Design review of a nanobody against bacterial 8-oxo-dGTP diphosphatase

The site on this bacterial 8-oxo-dGTP diphosphatase posed a problem of mixed chemistry. An exposed phenylalanine and leucine lay among arginines and glutamates, so a binder had to cover nonpolar surface while accommodating charges of both signs. All structures and binding effects described here were computed, and none was measured.

Target sequence: MCADRTTIVVAALLCEQARLLICQRAPTGEFPNKWEFPGGKLEPGEDPQAALRRELFEELAILAEIGEEVWRTEHQYPGYPPVRLLFFAVRSYSGTVENRVFQQVRWTALPDLVSYDFLEADRPLVESLASGEMLLSECEKPQS

Starting nanobody: EVQLVESGGGLVQAGGSLRLSCVASGITLDGRLLAWYRQPPGNERDWVATILRDRTLYADSVKGRFTVSRDNAKNTLYLQMNSLEPEDTATYYCWDDRYDIWGQGTLVTVSS

Backbone model:
Amino acid sequence: MCADRTTIVVAALLCEQARLLICQRAPTGEFPNKWEFPGGKLEPGEDPQAALRRELFEELAILAEIGEEVWRTEHQYPGYPPVRLLFFAVRSYSGTVENRVFQQVRWTALPDLVSYDFLEADRPLVESLASGEMLLSECEKPQS
Amino acid sequence: EVQLVESGGGLVQAGGSLRLSCVASGITLDGRLLAWYRQPPGNERDWVATILRDRTLYADSVKGRFTVSRDNAKNTLYLQMNSLEPEDTATYYCWDDRYDIWGQGTLVTVSS
Repeated sequence: MCADRTTIVVAALLCEQARLLICQRAPTGEFPNKWEFPGGKLEPGEDPQAALRRELFEELAILAEIGEEVWRTEHQYPGYPPVRLLFFAVRSYSGTVENRVFQQVRWTALPDLVSYDFLEADRPLVESLASGEMLLSECEKPQS
Repeated sequence: EVQLVESGGGLVQAGGSLRLSCVASGITLDGRLLAWYRQPPGNERDWVATILRDRTLYADSVKGRFTVSRDNAKNTLYLQMNSLEPEDTATYYCWDDRYDIWGQGTLVTVSS
């Protein structure tokens, strides 16, 4: 019986005033300089929303109210285990976004997302958001 | 069985101090995202403070007056509350993010 070796990764679609927070990976390490959404791997036995709250606190200094899973995909990069990516809307958060781990973070208008060199696994979601095919109700909220 | 048990609540005059404790059993608090919430009488539960490792975050209404901390040897989360105001009157709860577990609450009453 094959053991499930798929890595589960959670990521946040954190949107304000029709701008989505996107993050650039460090210039060293895995996938250098690629753009992604904030998040990370589940720890053993960890619920996906709990994992995402923890990752956002670590990476951005916010305590987030995690909403619905709005997108998921599976991908395998050459030389890496398969990943399952779960993307969640963020309903609200406490604190002020502070970049603690990324090379840079940017609040980016949805149509402009396609100008960034995203991780391959993220590109279908990025294209759907940029074209308006996928809508995020959280992007229509007033600035908190 | 995983449990969180709050204690240390009581009646205190405005300007006073209290220290709340949240003792965990069935889990180790080290390395976990933990928070304090409070529920004022007749109102919804409000976030107060969060701790993960050595990083903390506070609601604006309590900054500079409240301090969250953790003692890993005692497996206990603390909330030190100074300069208490009548508006701080509430039942205080600790919360563990990973298991989404709440304690039973401890009542703090601040008299004017």

Numbering is sequential along each chain, with no antibody scheme applied. The starting nanobody gathered L33 from CDR1 and T50, L52 and L57 from CDR2 around F57 on a target helix, while its framework W47 lay against target L63 and S94. Its CDR3 met target A50 and R53 and the loop from E43 to E46. Every mutation was made in the binder, and each variant was compared with the reference, the best design up to that point.

Judged against the starting design, D97N in CDR3 conferred improved predicted binding. The aspartate had packed on target A50 and R53 and formed a salt bridge with that arginine. Asparagine kept the packing and hydrogen-bonded to both R53 and the A50 backbone, while binder L33 gained contact with target R53. An amide can donate as well as accept hydrogen bonds, which may have suited this helix better than a charge did. This variant became the reference.

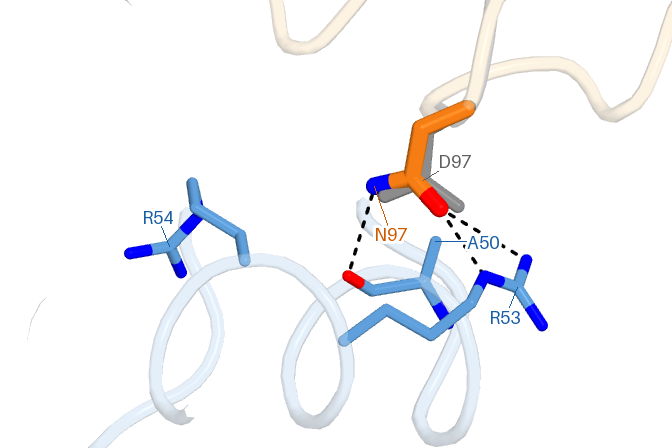
D97N is shown with the old side chain in gray, the new one in orange and target A50, R53 and R54 in blue. Dashes in these pictures mark polar contacts in a single prediction; some don't hold up in repeat predictions, and the text doesn't count them.

With R98K, also in CDR3, predicted affinity held. Arginine had formed a salt bridge with target E43, hydrogen-bonded to the P44 backbone and packed on E46. Lysine kept only the backbone bond and rested on G45, suggesting that the salt bridge contributed little. The reference stayed as it was.

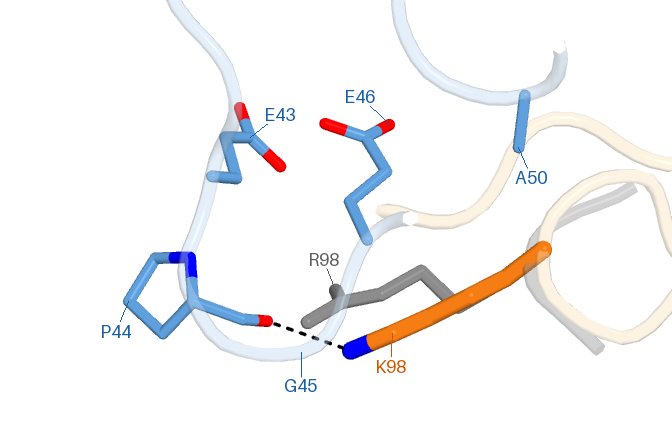
R98K is shown beside target E43, P44, G45 and E46.

R55I in CDR2 was binding-neutral in the model and was not kept. The arginine had lain against target F57 and R100, bringing two positive charges close together. Isoleucine removed that pairing and added contact with target E58. The lack of any gain suggested that the repulsion had been mild.

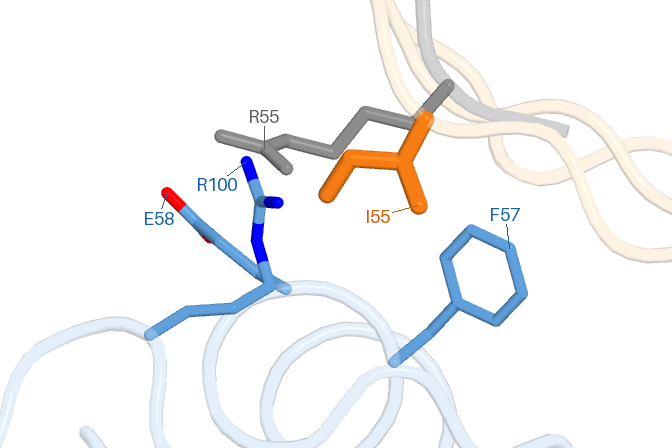
R55I is shown with target F57, E58 and R100.

The R98L variant was predicted to be an equivalent binder and was set aside. Leucine gave up both the salt bridge to target E43 and the bond to P44, retaining the packing on E46, while binder L33 picked up target R54. Position 98 apparently needed neither charge nor hydrogen bonding.

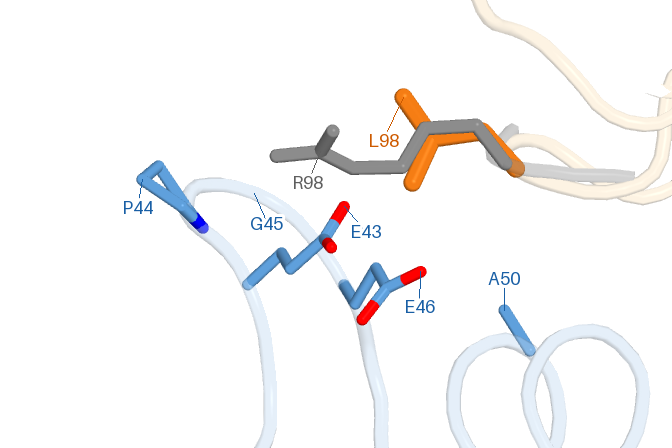
R98L is shown along the target loop from E43 to E46.

On the prediction, L57F in CDR2 would make binding far weaker, and it was dropped. Leucine had packed on target F57, and the new ring also reached A61 and R100. Binder Y37 gained target L63, but binder L33 shifted from target R53 to R54. The bulkier side chain probably disturbed the seating of its neighbors, and its extra contacts did not compensate.

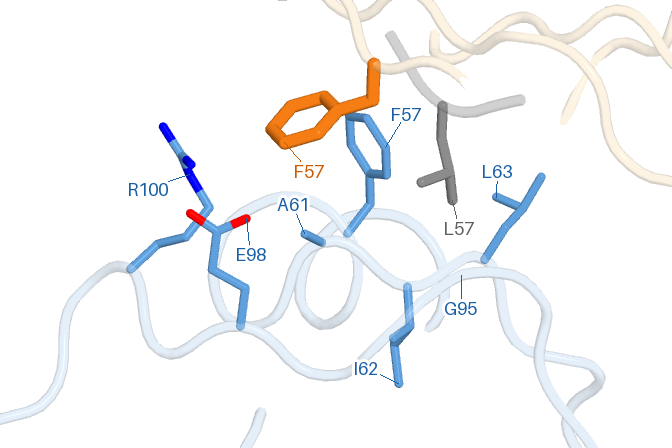
L57F is shown with target F57, A61 and R100.

Against the reference, L57E/N97D conferred diminished predicted binding and was discarded. The glutamate packed on target F57 and A61 and formed a salt bridge with R100, but sat near target E98. The restored aspartate regained its salt bridge to target R53, lost the bond to A50 and lay near E46. Each acid thus met a like charge as well as a partner. Since the pair undid the earlier gain at 97, the loss could not be assigned to L57E.

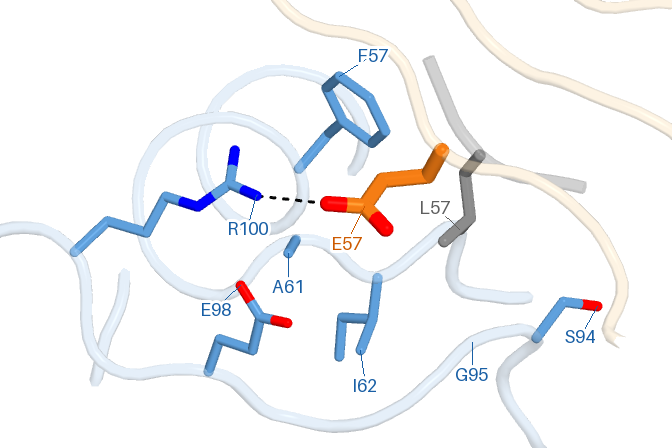
L57E is shown among target F57, A61, E98 and R100.

After T56H in CDR2, computed affinity was about the same. Neither threonine nor histidine made steady contact with the target, which plausibly explained the indifference. The mutation was not carried forward.

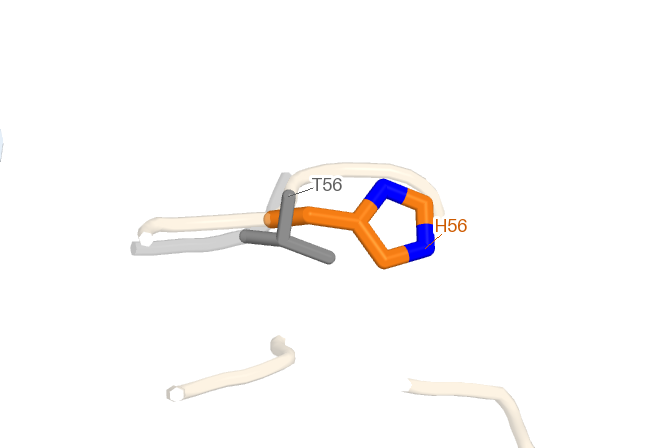
T56H is shown with no target residue near enough to draw.

R53K in CDR2 was predicted to be binding-neutral. The binder's arginine had formed a salt bridge with target E58, whereas lysine only grazed that residue. Exposed ion pairs compete with water and often yield little, as may have happened here. The reference kept its arginine.

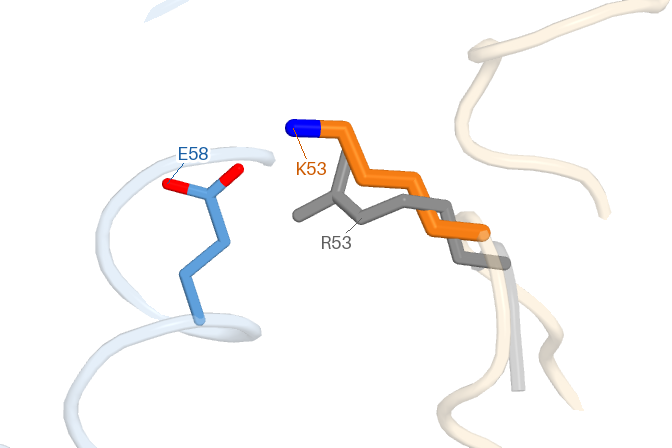
Binder R53K is shown opposite target E58.

The verdict on R55L/N97D was an impaired binder in the model, and it was rejected. Leucine kept the packing on target F57 and R100 without the like-charge pairing, while aspartate again traded the amide's hydrogen bonds for a salt bridge to target R53. The reversal at 97 was the likelier cause, given that isoleucine had been tolerated at 55, although R55L was never tried alone.

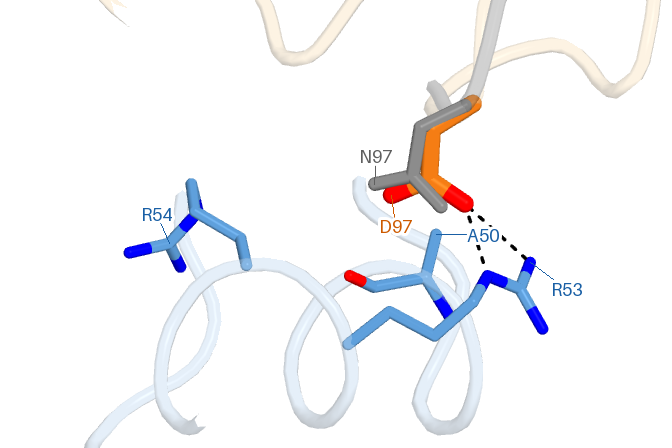
N97D is shown against target A50, R53 and R54.

W95H in CDR3 was expected to make binding weaker and was not adopted. Tryptophan had spanned target R53 and L63, offering a broad face suited to both an arginine and a leucine. The smaller histidine held neither steadily, and binder R98 also lost its packing on target E46.

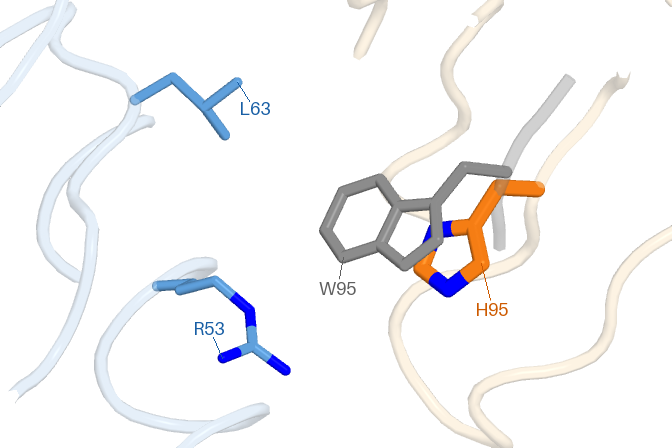
W95H is shown with target R53 and L63.

Relative to the reference, T28I/R98K conferred no real change in predicted binding and was left behind. Position 28 in CDR1 had no steady target contact with either side chain. Lysine behaved as before, losing the salt bridge to target E43, keeping the P44 backbone bond and resting on G45.

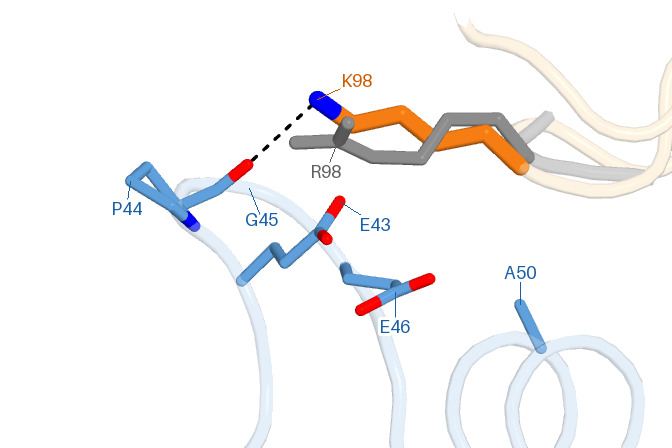
R98K is shown next to target E43, P44 and G45.

As a result of W95L, predicted affinity decreased, so tryptophan stayed. Leucine, like histidine, failed to maintain contact with target R53 or L63. With a polar ring and an aliphatic chain both falling short, the position seemed to require the size and reach of the indole.

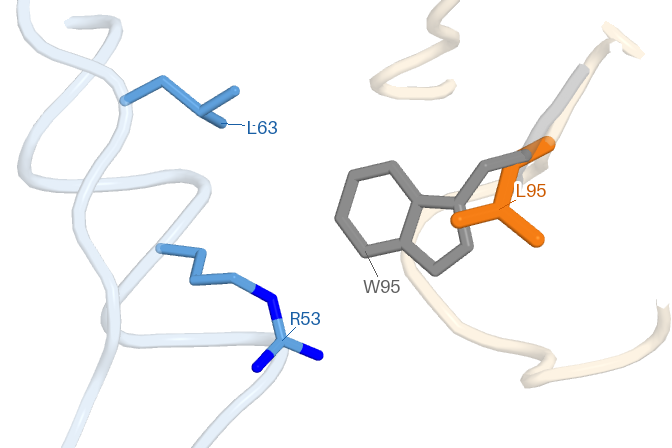
W95L is shown facing target R53 and L63.

L57M/W95A was a large loss for modelled binding and was abandoned. The original residues had covered target F57, R53 and L63, but the variant could not be placed reliably on the target, leaving no new contacts to interpret. Removing the indole was a plausible cause, though the methionine's share could not be separated.

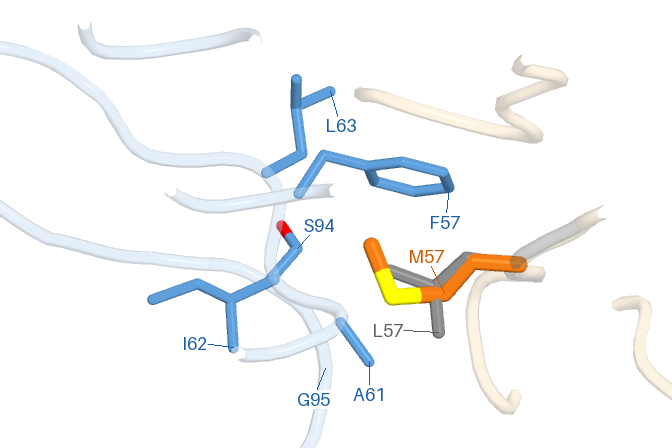
L57M, overlaid on the reference pose, is shown with target F57, A61 and L63.

The N97R variant was predicted to be a severely impaired binder and was rejected. Asparagine had fitted against target A50 and R53, whereas the arginine variant found no convincing binding position. A long cation beside target R53 and R54 could have suffered both crowding and repulsion.

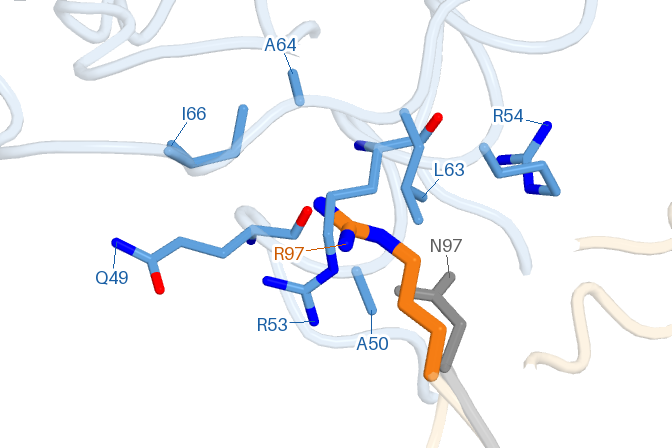
N97R, overlaid on the reference pose, is shown with target A50, R53 and R54.

By the calculation, L52I in CDR2 would make binding far weaker, so leucine was retained. Isoleucine preserved the packing on target F57 and E58 and added R54, while binder L33 lost target R53, as it had with L57F. Branching closer to the backbone may have upset a close fit, but the contacts alone did not explain so large a loss.

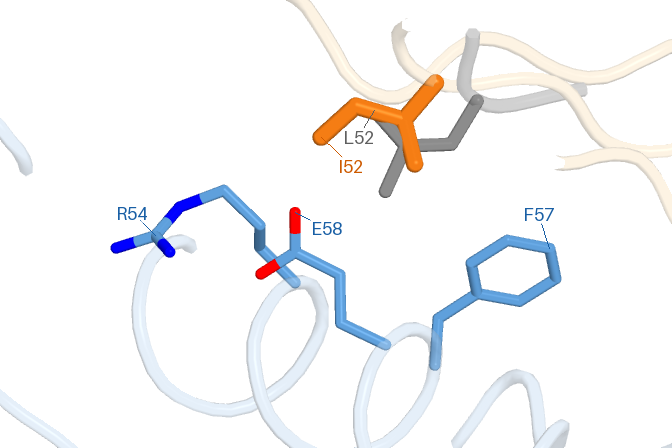
L52I is shown against target R54, F57 and E58.

Compared with the reference, R53G/L57F conferred greatly diminished predicted binding and was dropped. Glycine lost the salt bridge to target E58, and the new phenylalanine packed on target F57 and R100. Binder L33 again moved from target R53 to R54, and binder R55 lost target R100. L57F had been very damaging alone, so the pair said little about the glycine.

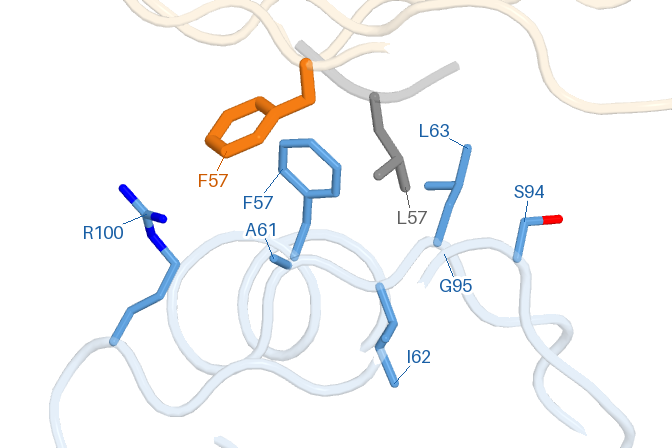
L57F is shown near target F57, L63 and R100.

With L57T/Y99A, predicted affinity increased, and this variant became the reference. Threonine kept leucine's contact with target F57, while position 99 in CDR3 had no steady target contact before or after. In the framework, binder Y37 gained target L63 and W47 gained G95. Smaller side chains may have let the nanobody settle better, but both contacts had also appeared with L57E/N97D and could not explain the gain by themselves. Neither mutation was tested alone, so the credit belonged to the pair.

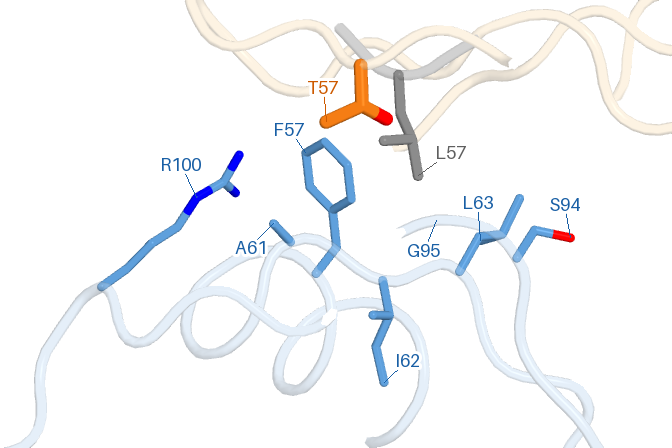
L57T is shown with target F57, L63 and G95.

N97Q/D100M in CDR3 was a large loss for predicted binding and was not kept. Asparagine had hydrogen-bonded to target A50 and R53, and binder D100 had only brushed that arginine. The variant adopted a different pose, with glutamine bonding to the backbone of target E69 and methionine just reaching the same residue. The longer amide may have been a poor fit for the original helix, though D100M could also have contributed.

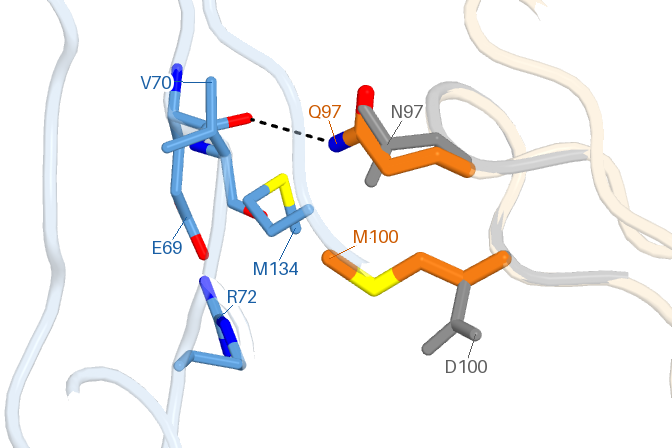
N97Q/D100M is shown with target E69, V70 and R72, with the old binder overlaid on the new pose.

The best design overall carried L57T/D97N/Y99A. Its predicted binding was far better than that of the starting nanobody, and its interface was modelled with confidence.

Final nanobody: EVQLVESGGGLVQAGGSLRLSCVASGITLDGRLLAWYRQPPGNERDWVATILRDRTTYADSVKGRFTVSRDNAKNTLYLQMNSLEPEDTATYYCWDNRADIWGQGTLVTVSS

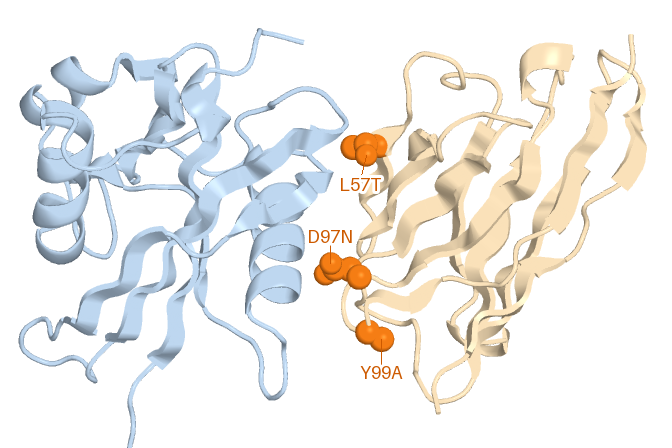
The final complex is shown with the target in pale blue, the binder in pale orange and the mutated side chains as orange spheres.

The predictions favored a binder that covered target F57, R53 and L63 with closely fitted side chains. They preferred a large aromatic, tryptophan, at binder 95 to span target R53 and L63, and a short neutral amide, asparagine, at 97 to hydrogen-bond with target A50 and R53. Around target F57 they favored leucine at binder 52 and a modest side chain at 57, with threonine doing best when accompanied by alanine at 99. Binder L33, Y37, W47 and T50 completed the packing but were never varied.

The outlying charges mattered less, since binder 53 accepted lysine, 55 isoleucine, and 98 lysine or leucine without a predicted gain or loss. The predictions argued against shrinking binder W95, putting either charge at 97, substituting isoleucine at 52 or placing phenylalanine at 57. On this target, they favored shape and well-placed hydrogen bonds over additional salt bridges.